# Changing a nanobody against a bacterial DUF1330 protein

The target was a bacterial DUF1330 domain-containing protein.

Target sequence: MLLGCLTSIFEVIHISIKTEKNLEETKKVPKGYWINHVEEIIDQEAFNRYVTKVNALIERGEFKMIAIGPVAKTQIGAKDMQFAAVAEFETFEKAMSFKSHPDYIDALNELGADEIMSVKRTSCVVSG

Starting nanobody, numbered sequentially along the chain: EVQLVESGGGLVQAGGSLRLSCVASGIKFESVIMAWYRQPPGNERDWVATILVANTFAADSVKGRFTVSRDNAKNTLYLQMNSLEPEDTATYYCWDLQYNIWGQGTLVTVSS

Backbone model:
């Protein structure tokens, strides 16, 4: 709410400190993360179309991929996952809502009605 | 049979450059996700870089020095390696998501 300028006219140091605190708190809005594991690709052509549309979202800056690749080692667990990806969103709120974004839904439609017809995977959202 | 074959490795002096190739045969080069890994002598296989359609991602240790790209007309994935350091000495492998297969590897030795 405060669109304050950090200037010496706010020599009311307390006001400047509070404004910096509020700006820091605003700037420190937690990031959000999608943590994805792919167990099996059932329909490769559908998956490729999905990934191509997701790639366009990355190019536009909707989120960043900060880890992506084949699973190098399964340390604990019963399932062998083929591939994993970690997406970073600028805010936790965006990460929580992005599955409902129209352009992401358009990409999901490539995978079929129940989202797992073409690829067996898990996905969860965590706060940074 | 689906195969990936890496080439382009060799001996190079520190500061030099090499371009690795990974040629896919027996498959349509429709895979949208491929990666390069490397295995230093006596160590585990480490991630180097991944290409997702046209976007590329690289490990911090090689960022800015290594570039992954591909030429779908030639069914080939490339790794351009610049400013090579002795720590880059390793066998380099390519990987393809569609078939979950690895190539045989190509050895890169960087001398000081």
């Amino acid at each position: 709410m405060l669109l304050g300028c950090l200037t010496s006219i706010f020599e009311v140091i307390h006001i400047s400190i509070k404004t910096e605190k509020n700006l820091e708190e605003t700037k420190k809005v937690p990031k959000g993360y999608w943590i994805n594991h792919v167990e099996e690709i059932i329909d490769q052509e559908a998956f490729n179309r999905y990934v191509t549309k997701v790639n366009a979202l990355i190019e536009r800056g909707e989120f960043k991929m900060i880890a992506i690749g084949p699973v190098a080692k399964t340390q604990i667990g019963a399932k062998d996952m083929q591939f994993a990806a970690v997406a970073e969103f600028e805010t936790f709120e965006k990460a929580m809502s992005f599955k409902s974004h129209p352009d992401y839904i358009d990409a999901l439609n490539e995978l079929g009605a129940d989202e797992i017809m073409s690829v067996k995977r898990t996905s969860c959202v965590v706060s940074g | 049979e689906v195969q990936l074959v890496e080439s382009g490795g060799g001996l190079v002096q520190a500061g030099g450059s090499l371009r690795l190739s990974c040629v896919a045969s027996g498959i349509k080069f429709e895979s949208v996700i491929m990666a390069w890994y490397r295995q230093p002598p006596g160590n585990e296989r480490d991630w180097v870089a991944t290409i997702l359609v046209a976007n590329t991602f690289a490990a911090d240790s090689v960022k800015g020095r290594f570039t992954v790209s591909r030429d779908n007309a030639k069914n080939t994935l490339y790794l351009q390696m610049n400013s090579l350091e002795p720590e880059d000495t390793a066998t380099y492998y390519c990987w393809d998501l569609q078939y979950n297969i690895w190539g045989q590897g190509t050895l890169v030795t960087v001398s000081s």

All structures and binding effects were predicted from modelled interfaces, and none was measured.

1. We begin in the binder's CDR3 with Q98->L, where the glutamine rested against target Q44. This variant was predicted to underperform the starting design, which remained the running best. Leucine kept that contact and added a backbone hydrogen bond to Q44, but binder V53 lost target V51. A greasy side chain may have suited this polar neighbour less well.

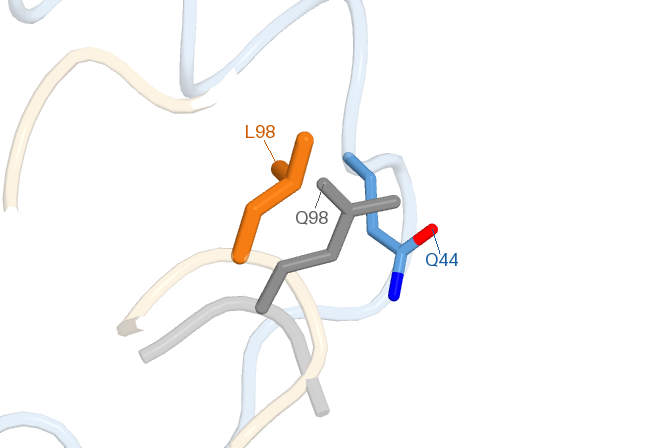
Q98->L beside target Q44, with the old side chain gray, the new one orange and target residues blue. Each close-up shows one of several predicted models, with close polar atoms joined by dashes; a bond that most other predictions lack is treated as absent in the text.

2. Nearby in CDR3, binder N100 lay against target Q82. With N100->H, predicted binding weakened. Histidine stayed on Q82 and even hydrogen-bonded to it, while binder I33 lost target V51. The new bond perhaps failed to make up for that hydrophobic contact.

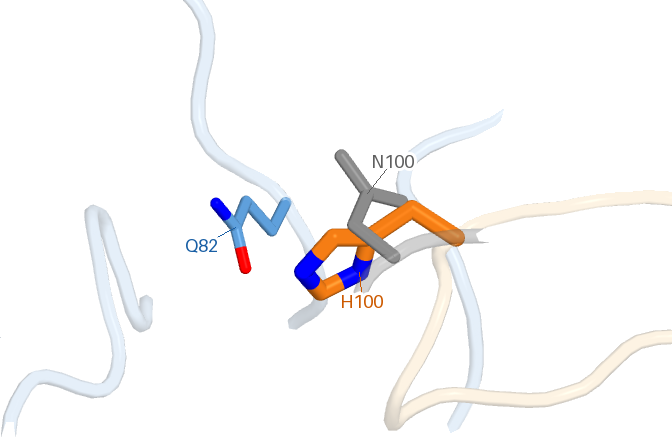
N100->H beside target Q82.

3. In CDR2, A54->T replaced an alanine that only grazed target N55. The expected effect on affinity was beneficial, and this became the running best. Threonine hydrogen-bonded to target N55 and E59, and the binder's own N55 gained backbone-mediated bonds to target N55. The added hydroxyl probably anchored the loop to this polar stretch of helix.

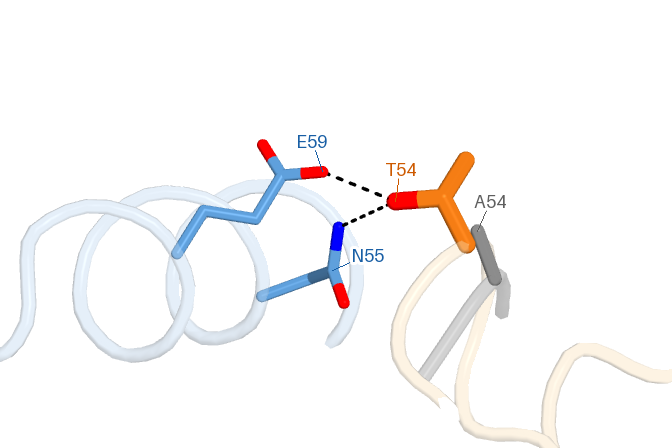
A54->T with target N55 and E59.

4. Next came N100->Y, at the binder asparagine touching target Q82. In the model, this variant fell short of the running best. Tyrosine still met Q82, and several CDR2 residues gained contact with target I68, but binder W95 lost target G69. The ring may have shifted how CDR3 sat.

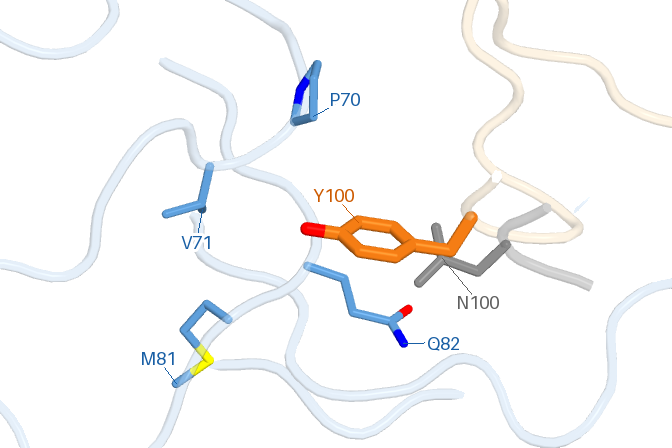
N100->Y with target P70, V71, M81 and Q82.

5. The binder's N55, in CDR2, made side-chain and backbone hydrogen bonds with target N55 and touched E59. With N55->Q, computed binding declined. Glutamine lay against target N55, I58 and E59, but only the bond from its own backbone survived. The extra methylene likely put the amide out of register.

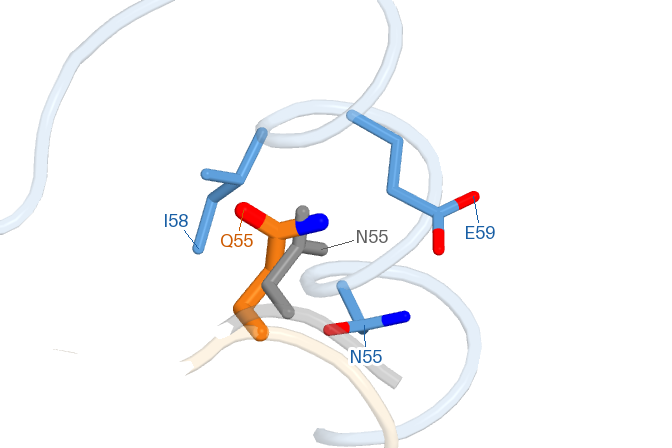
Binder N55->Q with target N55, I58 and E59.

6. Also in CDR2, we have V53->D, where valine sat against target V51 and N55. The predicted effect on affinity was strongly detrimental. Aspartate hydrogen-bonded to target T52 but gave up V51, and binder N55 lost a backbone bond. Putting a charge in place of a hydrophobic contact was probably costly.

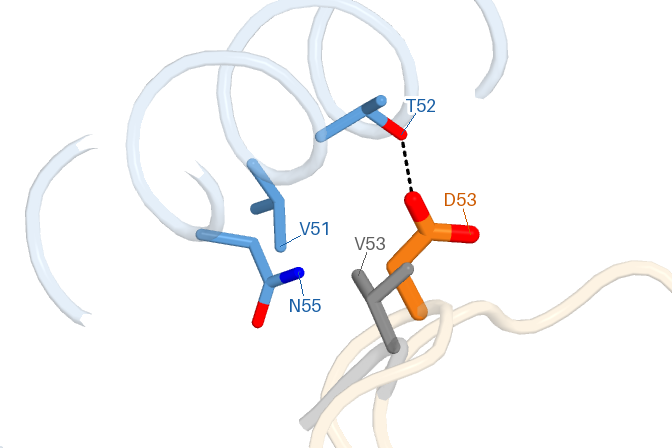
V53->D with target V51, T52 and N55.

7. V53->N put a neutral amide at the same binder position, over target V51 and N55. This variant was predicted to bind far less well than the running best. Asparagine touched only target N55, and binder N55 again lost a bond. So charge alone could not explain the aspartate result: the position seemed to need a nonpolar group for V51.

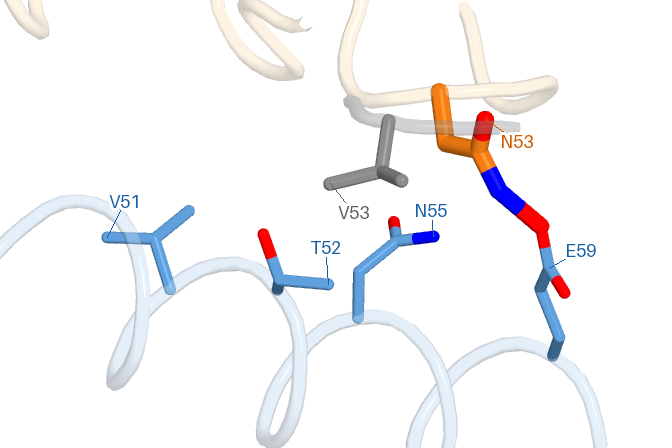
V53->N with target V51, T52, N55 and E59.

8. Binder T50, in CDR2, now only brushed target I68. With T50->G, modelled binding weakened. Glycine made no lasting contact, although binder L52 and F57 reached I68. The contacts hardly explain the drop, but glycine may have loosened the strand supporting the loop.

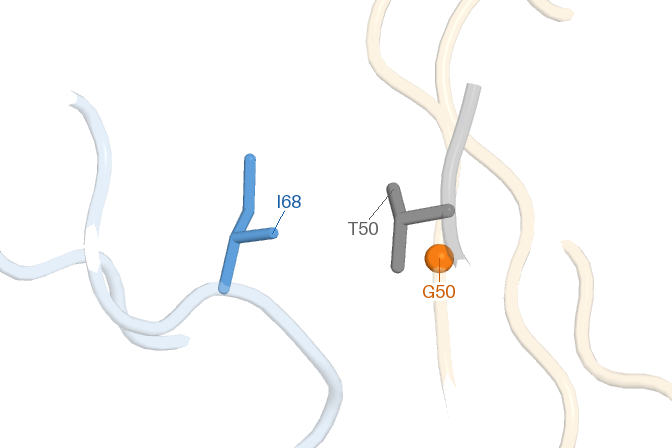
T50->G near target I68.

9. Back in CDR3, Q98->W replaced the glutamine lying on target Q44. The expected effect on affinity was unfavorable. Tryptophan covered both Q44 and N48 of the target, so it was not short of contacts. Like leucine, it may have been a poor partner for amides.

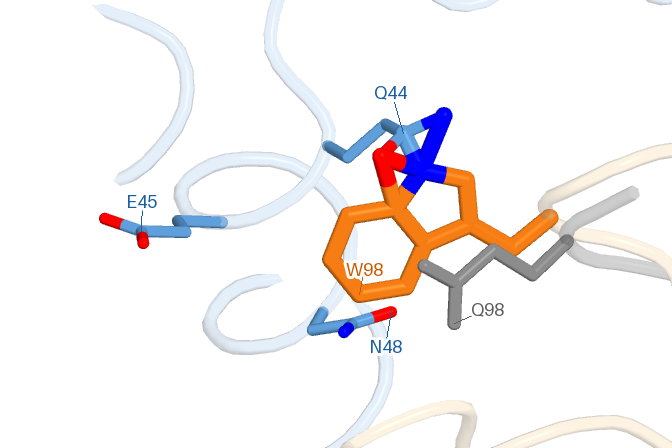
Q98->W with target Q44, E45 and N48.

10. T54->V changed the binder threonine that hydrogen-bonded to target N55 and E59. This variant trailed the running best by a wide margin in the prediction. Valine scarcely reached either residue, and binder L52 and V53 both lost target V51. Because valine has nearly threonine's shape, the loss pointed to the hydroxyl.

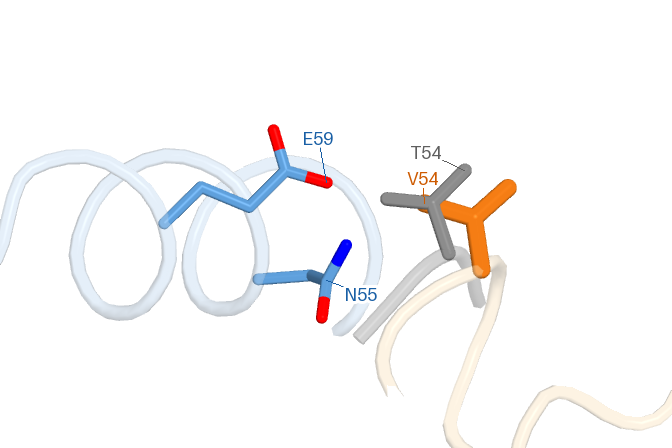
T54->V with target N55 and E59.

11. We return to binder T50, with its faint touch on target I68. With T50->Y, predicted binding weakened sharply. Tyrosine lay on target M65 and I68 and bonded to the M65 backbone, but binder F57 lost M65 and binder N55 lost its backbone-mediated bonds. The ring probably displaced its CDR2 neighbours.

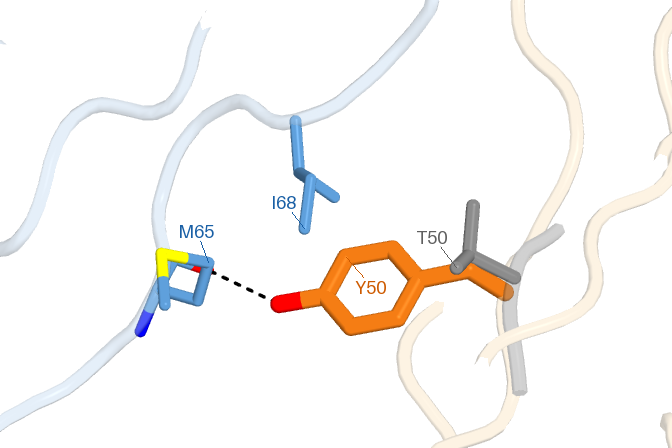
T50->Y with target M65 and I68.

12. T54->L was another change to the binder threonine bonded to target N55 and E59. The computed effect on affinity was severely detrimental. Leucine found no stable contact, binder V53 lost target V51, and binder N55 lost its backbone-mediated bonds. As with valine, the loop apparently missed its polar anchor.

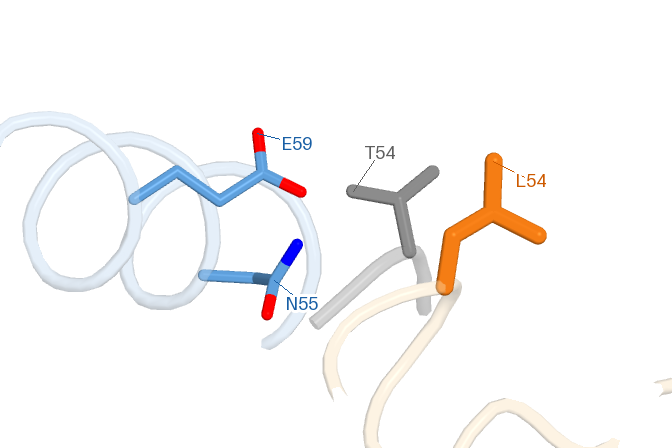
T54->L with target N55 and E59.

13. In CDR2, L52->F replaced a leucine resting on target V51 and N55. This variant was predicted to outperform the running best and took its place, carrying T54 along. Phenylalanine kept both contacts and added target V54, I58, M65 and I68, likely filling a hydrophobic hollow between helix and strand. Elsewhere, binder Q98 shifted toward target I41, while binder V32 drew away from target N48 and V51.

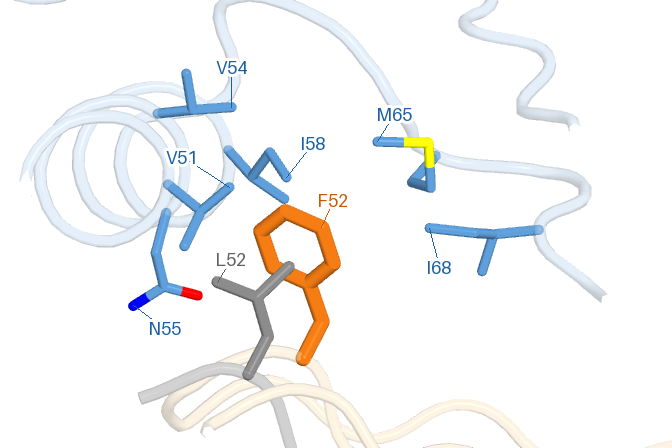
L52->F with target V51, V54, N55, I58, M65 and I68.

14. On this new background, binder N100 still touched target Q82, and N100->Y was tried again. Predicted binding dropped steeply. Tyrosine bonded to the backbone of target I41, but binder L97 lost target I68 and its backbone bond to Q82, and binder W95 again lost G69. The ring seemed to unsettle CDR3 on both backgrounds.

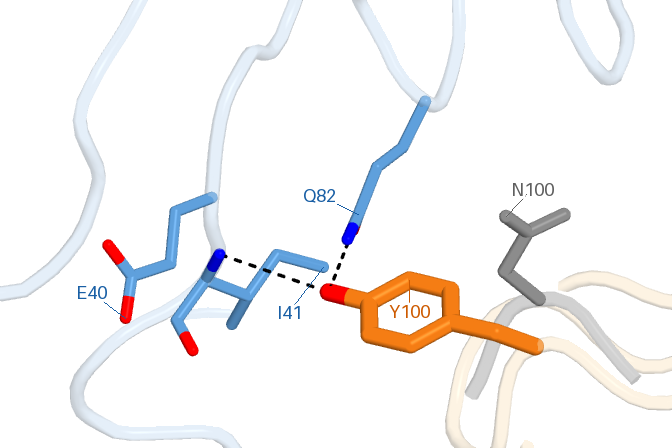
N100->Y with target E40, I41 and Q82.

15. Then came Q98->R. By now the binder glutamine lay against target I41 and F47 and hydrogen-bonded with Q44, N48 and Q82. The expected effect on affinity was very unfavorable. Arginine held on to Q44 and formed a salt bridge with target E45, but abandoned the other partners. One charge pair evidently could not replace that well-fitted network.

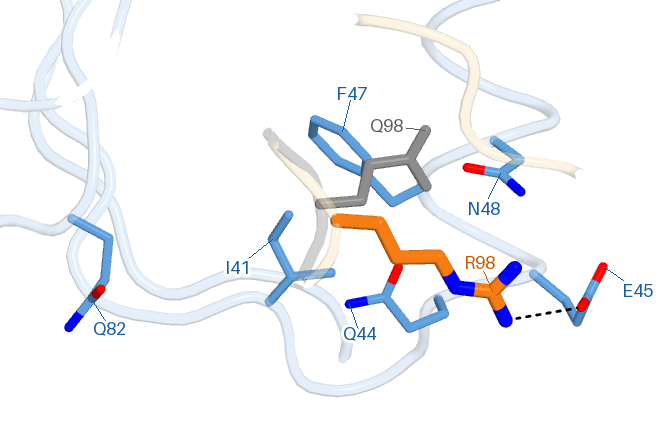
Q98->R with target I41, Q44, E45, F47, N48 and Q82.

16. N100->L put a nonpolar side chain in place of the binder asparagine against target Q82. This variant underperformed the running best in the model. Leucine kept the contact, but binder L97 lost target I68 and its bond to Q82, and binder Q98 lost target I41. As with histidine and tyrosine, the bulkier residue seemed to cost contacts elsewhere.

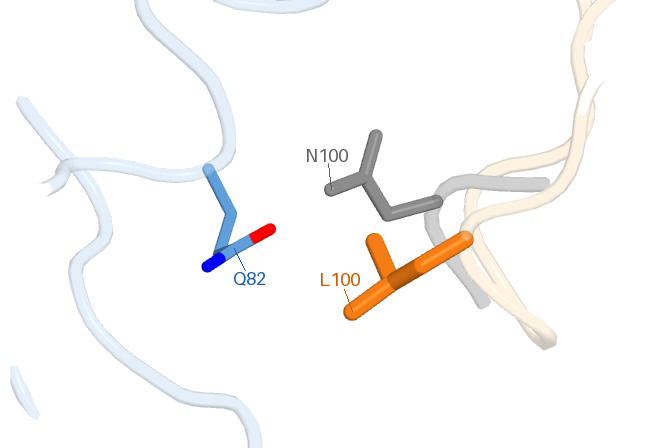
N100->L beside target Q82.

17. In CDR1, binder V32 was now only just within reach of target N48 and V51. With V32->L, predicted binding improved, and the change was kept. Leucine settled against both residues, its extra length probably closing the gap that had opened with F52.

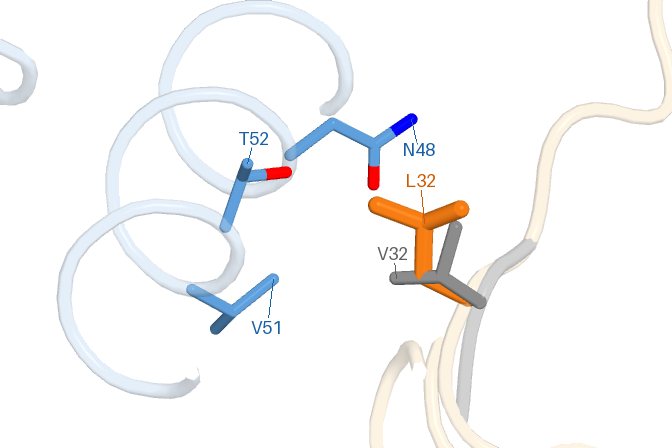
V32->L with target N48, V51 and T52.

That variant was the overall best, combining A54->T, L52->F and V32->L. It was predicted to bind far better than the start, with a confidently modelled interface.

Final sequence: EVQLVESGGGLVQAGGSLRLSCVASGIKFESLIMAWYRQPPGNERDWVATIFVTNTFAADSVKGRFTVSRDNAKNTLYLQMNSLEPEDTATYYCWDLQYNIWGQGTLVTVSS

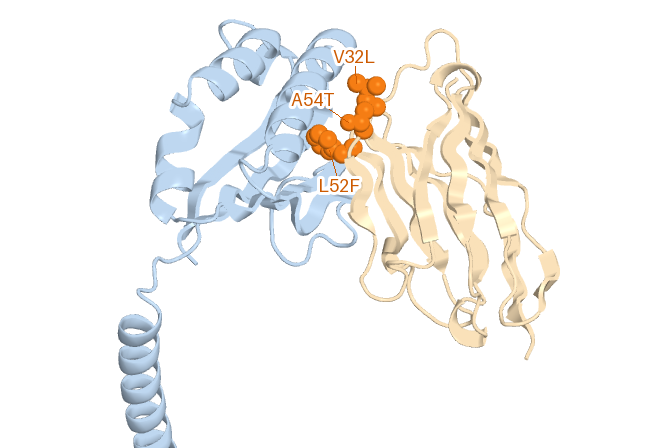
The final complex, with the target pale blue, the binder pale orange and the changed side chains as orange spheres.

So what did this target want? The predictions favored a hydrophobic cover over target V51 and its neighbours: an aromatic ring at binder 52 reaching I58, M65 and I68, with leucine at 32 and valine at 53. Beside it, they favored short polar side chains, threonine at binder 54 for target N55 and E59, and asparagine at binder 55 for target N55.

In CDR3, they favored glutamine at 98, among target Q44, N48 and Q82, and a compact asparagine at 100. Binder I33, Y37, F57, W95, L97 and W102 together covered target F47, M65, P70 and F83, though none was varied.

The predictions argued against polar residues at binder 53, nonpolar ones at 54, a longer amide at 55, glycine or tyrosine at 50, and leucine or larger replacements at 98 and 100. A new hydrogen bond or salt bridge generally did not pay when it came at the expense of existing contacts.